Researcher: The binder covers a partly helical surface near the C-terminus of a Nudix hydrolase domain-containing protein from Umbelopsis.

The target sequence is MTIFSRNKSSSKADEPQYISGRNMPASNGQEESSDKKKKDSDKKDKATDKKEKTPAYKIVCLPLDTRSGRVLLVNKSENSNNWVLPKTDDAEVPQPEATAHAIAANIVGVEGRLTNHIGEFTQSGKKRVKAYVNAYEFQVMNILSEYQCKESRGRRWFTYVEAMHILSDKPFQQNILRKASIAPKF

The starting 69-residue minibinder is QKLSLKELKKIIRNLLKILEIEKKDLSKEELKKAAEEAAKYIRENYPNFGGIEEFVEAFKKEYEKIKNQ

Computed backbone of the complex, before any changes:
Amino acid sequence: MTIFSRNKSSSKADEPQYISGRNMPASNGQEESSDKKKKDSDKKDKATDKKEKTPAYKIVCLPLDTRSGRVLLVNKSENSNNWVLPKTDDAEVPQPEATAHAIAANIVGVEGRLTNHIGEFTQSGKKRVKAYVNAYEFQVMNILSEYQCKESRGRRWFTYVEAMHILSDKPFQQNILRKASIAPKF
Amino acid sequence: QKLSLKELKKIIRNLLKILEIEKKDLSKEELKKAAEEAAKYIRENYPNFGGIEEFVEAFKKEYEKIKNQ
Repeated sequence: MTIFSRNKSSSKADEPQYISGRNMPASNGQEESSDKKKKDSDKKDKATDKKEKTPAYKIVCLPLDTRSGRVLLVNKSENSNNWVLPKTDDAEVPQPEATAHAIAANIVGVEGRLTNHIGEFTQSGKKRVKAYVNAYEFQVMNILSEYQCKESRGRRWFTYVEAMHILSDKPFQQNILRKASIAPKF
Repeated sequence: QKLSLKELKKIIRNLLKILEIEKKDLSKEELKKAAEEAAKYIRENYPNFGGIEEFVEAFKKEYEKIKNQ
């Protein structure tokens, strides 16, 4: 059985259920803002194109070294100090587990195995749900020297507290990382 | 890298927010664990910072100060 099998709930009506039993999402109060407002803010946008009518589906892959409590981030573009969680930019995700592996291999340049589905997260705008994001933990076993994004996106290990600091302007991504297995519990 | 006391307190306050413990009543053991986790930031970003014990004491002091506000 894959980590992904429990995500079948399609309970995207509100907040995604955390399916793996590994993490205790102490900050499950993520509903604090995104979840309560989205439900009714989905107006029919007049923007004539694309995604404004339907939410995007995206995948986040968290490459982890759980022994040291570290995560690999990538910068958003070549010379940016803008580090982010590795994710798809696609509007549609046909195979979530394969996509998470592809993020690890092609964007981050690592090999390993999926270890956990952290959950489904809702990314909201003022008027509607913009995206459903499914986040996975990926145990890194090898660092590749050649990979698709090698020359366009840097990669770097951060401890949990470093990564949370780096993500200070990205509260949605912080919420995902906070539920990862490397997040300390007190 | 060299940290002034003012800069150290600012970093510690940010770490308290990151760890979500600003207003929590932590046991002695929980506070020790939180300080050790926060110390990872100092080790990675200020490797020439003096003693971790000094950091842990400053961290605990700021925790108590913020908790009582």

How do they meet?

Modeller: The binder's first two helices and their connecting loop lie over the target's V161, E162, M164 and H165, and its tail at P184 and F186. Binder N14 hydrogen-bonds to target H165, while binder E20 and E44 form salt bridges with target R178 and R70, respectively. However plausible, all the structures and binding effects here are computed, not measured.

Researcher: What does L26F+E37D do to the binder?

Modeller: Predicted affinity falls sharply, and the variant has no reliable pose. Loop residue L26 grazes the target's F186, while E37 in helix 2 rests against its P184. A bulkier ring might crowd the tail, or the shorter aspartate might miss it.

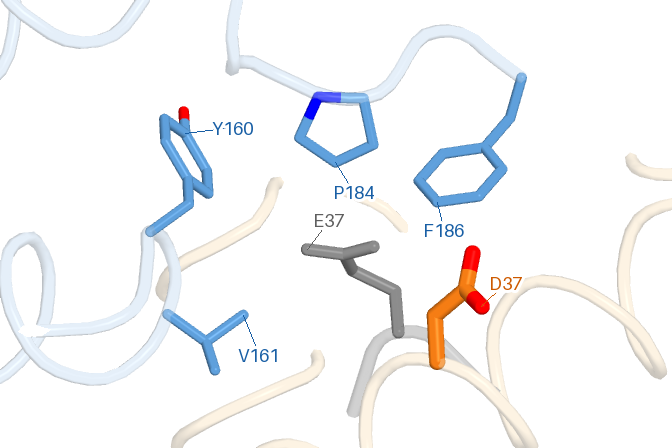
E37D overlaid on the earlier pose near target P184 and F186, with the old side chain gray, the new one orange and target residues blue. Dashes in these pictures mark polar contacts in a single prediction; only those that persist from model to model count as bonds in the text.

Researcher: And I21R+Y41R?

Modeller: Predicted affinity is far lower, again without a dependable pose. Loop residue I21 touches target F186, and Y41 in helix 2 covers target V161, E162 and H165. Flexible, charged arginines probably replace those largely nonpolar surfaces poorly.

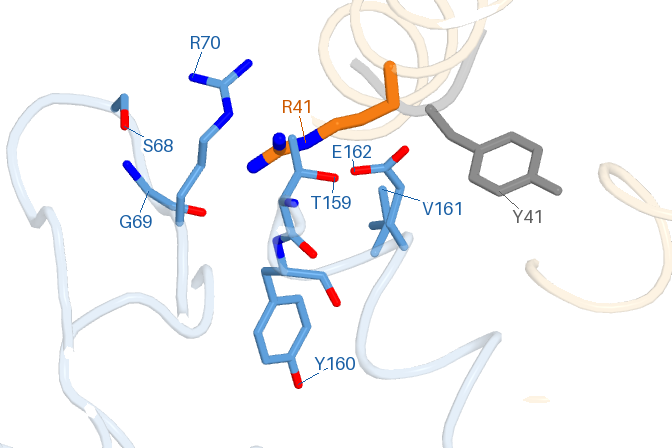
Y41R overlaid on the earlier pose near target R70, V161 and E162.

Researcher: What about A34K+Y41E?

Modeller: There is a large fall in predicted affinity, and placement is uncertain. Little A34 in helix 2 sits against target F186, where lysine may not fit. Glutamate at 41 removes the ring and could repel target E162.

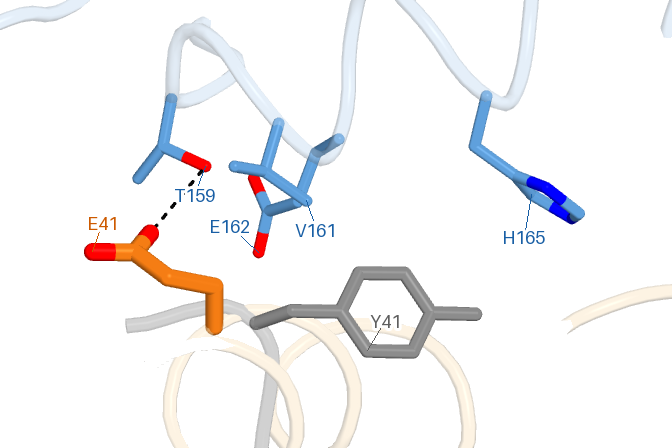
Y41E beside target V161, E162 and H165.

Researcher: How does L15M+E44G fare?

Modeller: Predicted affinity rises, so this becomes the parent sequence. The pose shifts, and M15 in helix 1 settles against target V161, which leucine only brushed. Glycine in helix 2 gives up the salt bridge to target R70 but removes a negative charge beside target E162. Better packing, less repulsion or both could account for it.

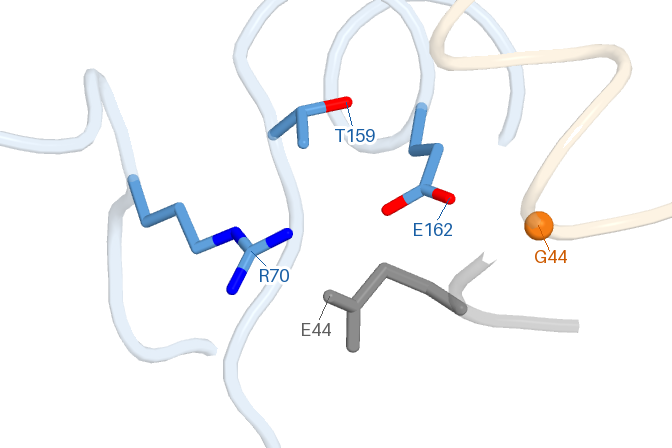
E44G near target R70, T159 and E162.

Researcher: What happens with L19V+E30Q?

Modeller: Predicted affinity falls steeply, with no trustworthy pose. L19 in helix 1 spans target V161 and F186, and valine may be too short for that. E30 in helix 2 only skims F186, which makes L19V the likelier cause, though it isn't isolated.

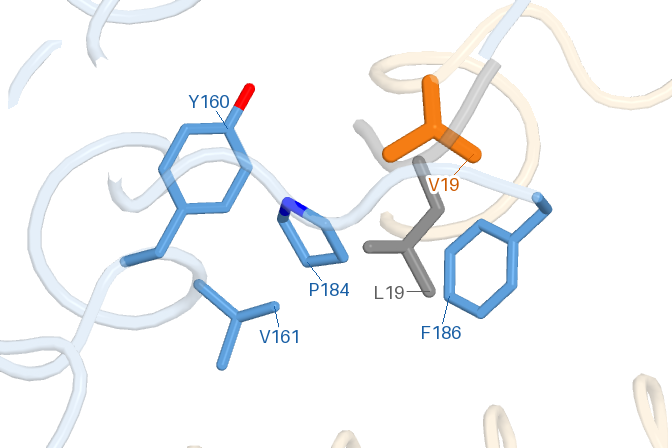
L19V overlaid on the earlier pose near target V161, P184 and F186.

Researcher: And K33R+Y41F?

Modeller: Predicted affinity is higher, and both swaps join the parent sequence. In a shifted pose, R33 in helix 2 hydrogen-bonds to the backbone of target K185 and lies against F186, which lysine hardly reached. Arginine's flat, hydrogen-donating tip suits both jobs. F41 stays against target E162 and H165, without tyrosine's hydrogen bond to H165.

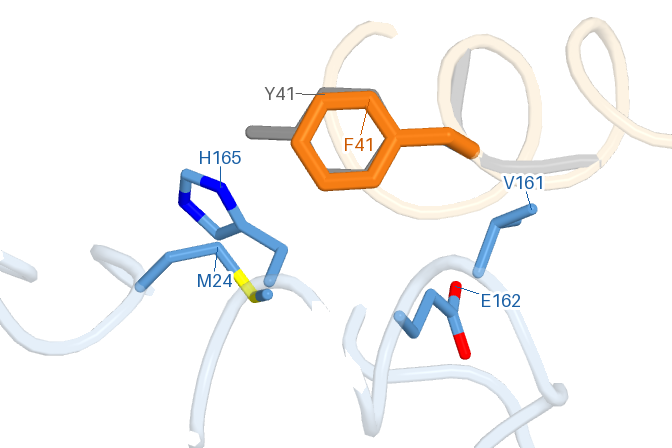
Y41F beside target V161, E162 and H165, with the old binder overlaid on the new pose.

Researcher: What comes of F41H+G44Q?

Modeller: Predicted affinity is much lower. The pose moves, and Q44 hydrogen-bonds to target R70 and E162, while binder K40 bonds to the backbone of target S68. But H41 loses target H165, and binder M15 leaves target V161. The new polar bonds apparently can't make up for the lost packing.

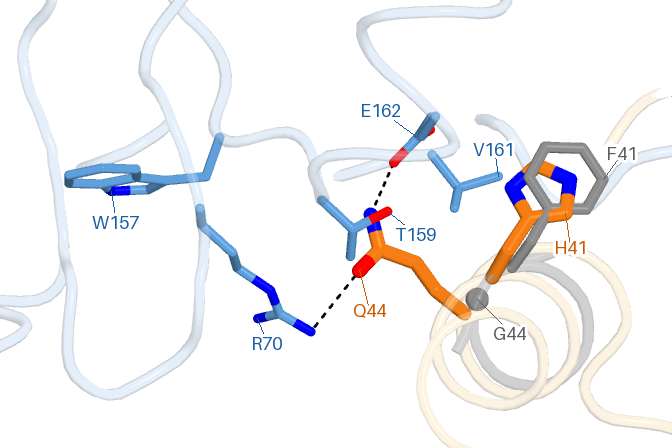
F41H+G44Q near target R70, V161 and E162, with the old binder overlaid on the new pose.

Researcher: How about I18S+R33D?

Modeller: Predicted affinity falls a long way. I18 in helix 1 nestles among target V161, M164 and H165, whereas small, polar serine keeps only M164. Aspartate loses arginine's backbone bond and most of its contact with target F186. Binder N14 also loses its bond to H165, so several parts of the interface loosen together.

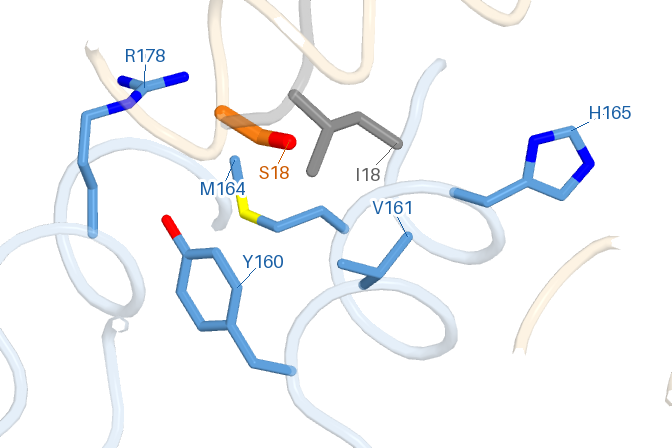
I18S beside target V161, M164 and H165.

Researcher: And E30D+F41Y?

Modeller: Predicted affinity is essentially unchanged, and the parent sequence stays. The shorter D30 has less contact with target F186, while Y41 restores the hydrogen bond to target H165. Unless these effects cancel, either ring seems to serve at 41.

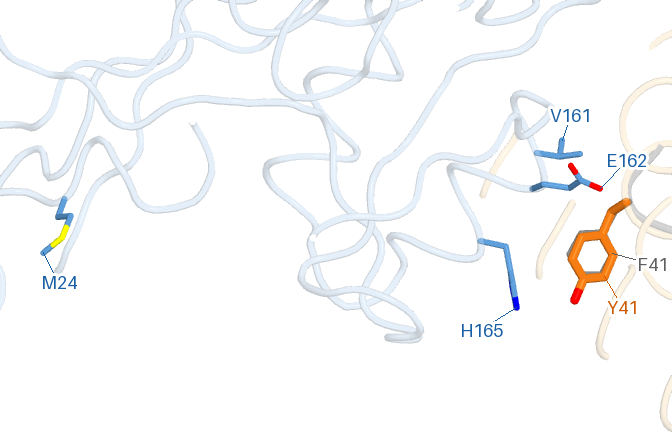
F41Y beside target V161, E162 and H165.

Researcher: What does N14S+A34Y give?

Modeller: A much lower predicted affinity, and no convincing pose. Serine in helix 1 may be too short for asparagine's bond to target H165, and tyrosine may be too large where A34 meets target F186.

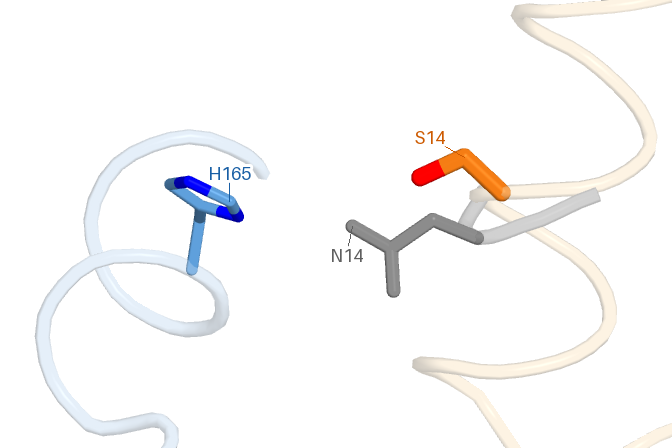
N14S beside target H165.

Researcher: What about L19R+A34G?

Modeller: Predicted affinity falls heavily, leaving the pose unresolved. Arginine puts a charge where leucine meets the target's nonpolar V161 and F186. Glycine removes alanine's methyl group from beside F186 and may weaken helix 2.

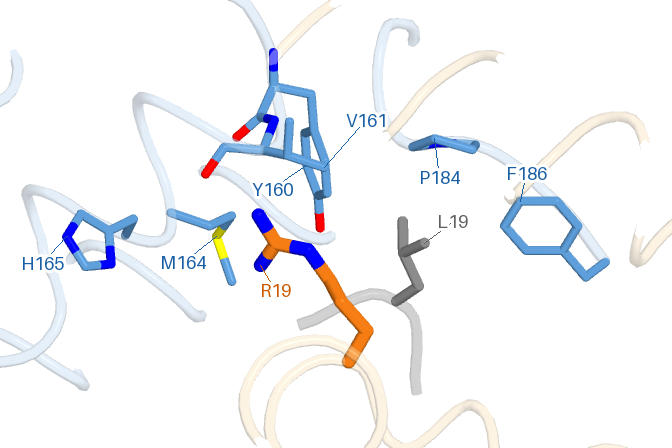
L19R overlaid on the earlier pose near target V161, P184 and F186.

Researcher: And E30M+A34L?

Modeller: Here predicted affinity is far lower. Both new side chains meet target P184 instead of F186, and the binder shifts. Despite some new contacts, its M15 and I18 leave target V161, and its N14 loses target H165. The added bulk may push the binder out of register.

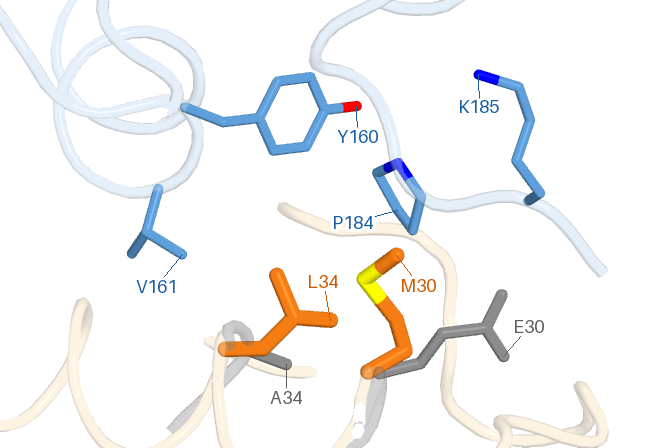
E30M+A34L near target V161, P184 and K185, with the old binder overlaid on the new pose.

Researcher: How does N45M+V56K turn out?

Modeller: Predicted affinity rises, making this the parent sequence. N45 in helix 2 only grazed target E162, but the longer, nonpolar methionine lies against both E162 and I166. Position 56 in helix 3 has no lasting target contact with either side chain. The contacts point to M45, though an indirect effect of K56 is possible.

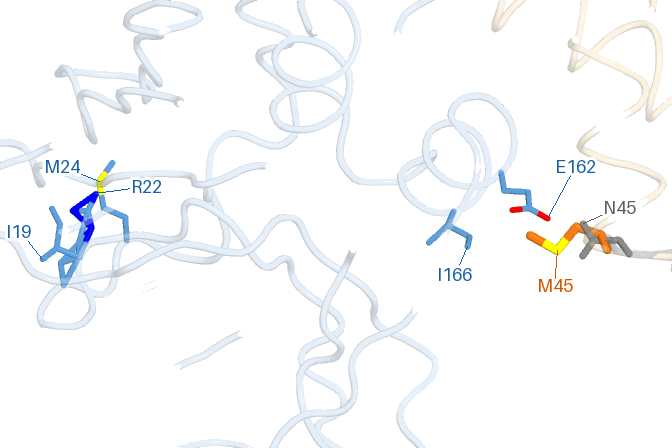
N45M near target E162 and I166.

Researcher: What follows from R33A+E37H?

Modeller: Predicted affinity is lower. Alanine loses the bond to target K185 and scarcely reaches F186, while H37 keeps glutamate's contact with target P184. Binder M15 and M45 also slip off target V161 and I166, respectively. Losing arginine's hold on the tail is a plausible cause.

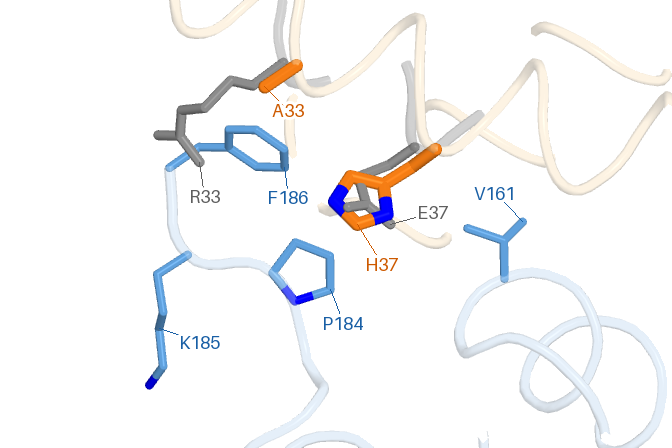
R33A+E37H near target P184, K185 and F186.

Researcher: And L19K+R33L?

Modeller: Predicted affinity falls greatly, and no pose is credible. L19 now touches target V161, P184 and F186, an unfriendly setting for lysine's charge. Leucine's side chain at 33 cannot hydrogen-bond to the target's backbone.

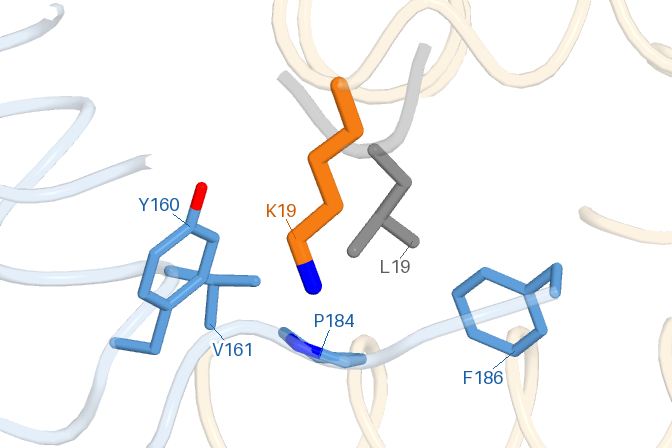
L19K overlaid on the earlier pose near target V161, P184 and F186.

Researcher: What about L19E+E30D?

Modeller: The fall in predicted affinity is large, with the binder's position undetermined. E30D, beside target F186, was tolerated earlier alongside F41Y. That suggests the trouble is glutamate at 19, a negative charge in the same nonpolar patch.

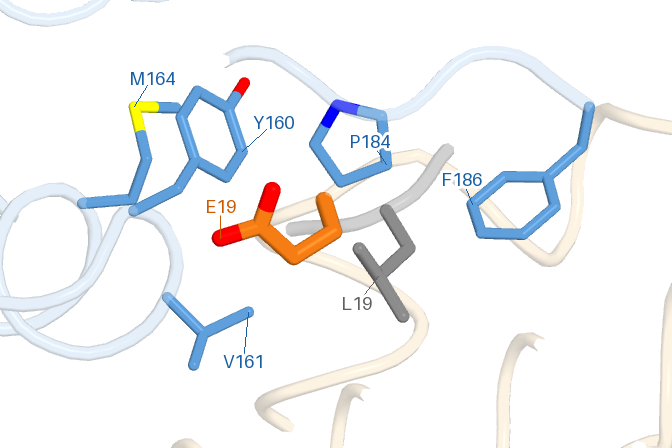
L19E overlaid on the earlier pose near target V161, P184 and F186.

Researcher: And M15L+G44E?

Modeller: Predicted affinity falls, so the parent sequence stands. Restoring these starting residues brings back the salt bridge to target R70, but also the like charge beside target E162. L15 only brushes target V161, and binder K40 and M45 lose target T159 and I166, respectively. This agrees with the earlier gain from the opposite pair, without separating the two swaps.

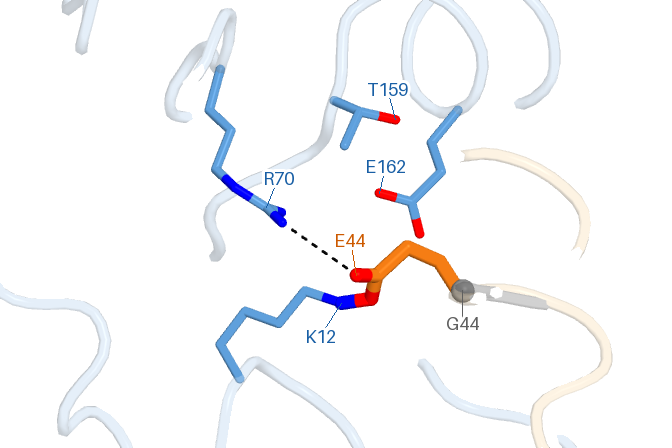
G44E near target R70, T159 and E162, with the old binder overlaid on the new pose.

Researcher: Which design is best overall?

Modeller: The one carrying L15M+K33R+Y41F+E44G+N45M+V56K. Its predicted affinity is far higher than the starting design's, and its modelled interface is confident.

Its sequence is QKLSLKELKKIIRNMLKILEIEKKDLSKEELKRAAEEAAKFIRGMYPNFGGIEEFKEAFKKEYEKIKNQ

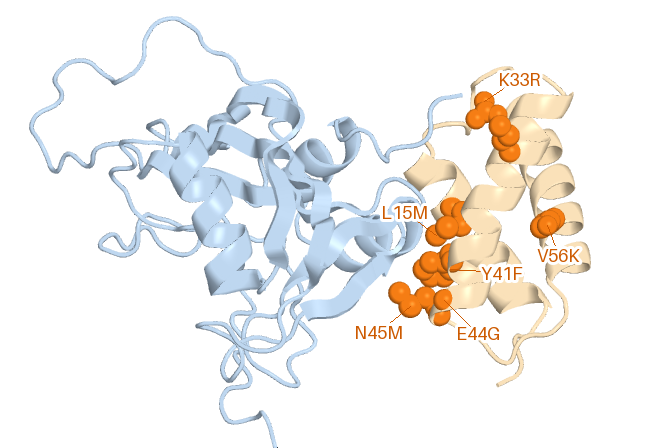
The whole final complex, with the target pale blue, the binder pale orange and side chains that differ from the start as orange spheres.

Researcher: What does this target want from a binder?

Modeller: The predictions favor nonpolar coverage from the target's V161 and H165 across to its P184 and F186. On the binder, that means methionine at 15, isoleucine at 18 and leucine at 19, with I21 and L26 against F186 and a small alanine at 34. They also favor phenylalanine or tyrosine at 41, and methionine at 45 reaching target I166.

Among polar contacts, they favor binder R33 bonding to the backbone of target K185. The best design also keeps N14 bonded to target H165 and E20 paired with target R178, though E20 is never varied.

They disfavor charge or a shorter side chain at 19, bulk or glycine at 34, charged residues or histidine at 41, and glutamate at 44 beside target E162, where the best design has glycine. Since the swaps all come in pairs, each single-position preference remains an inference.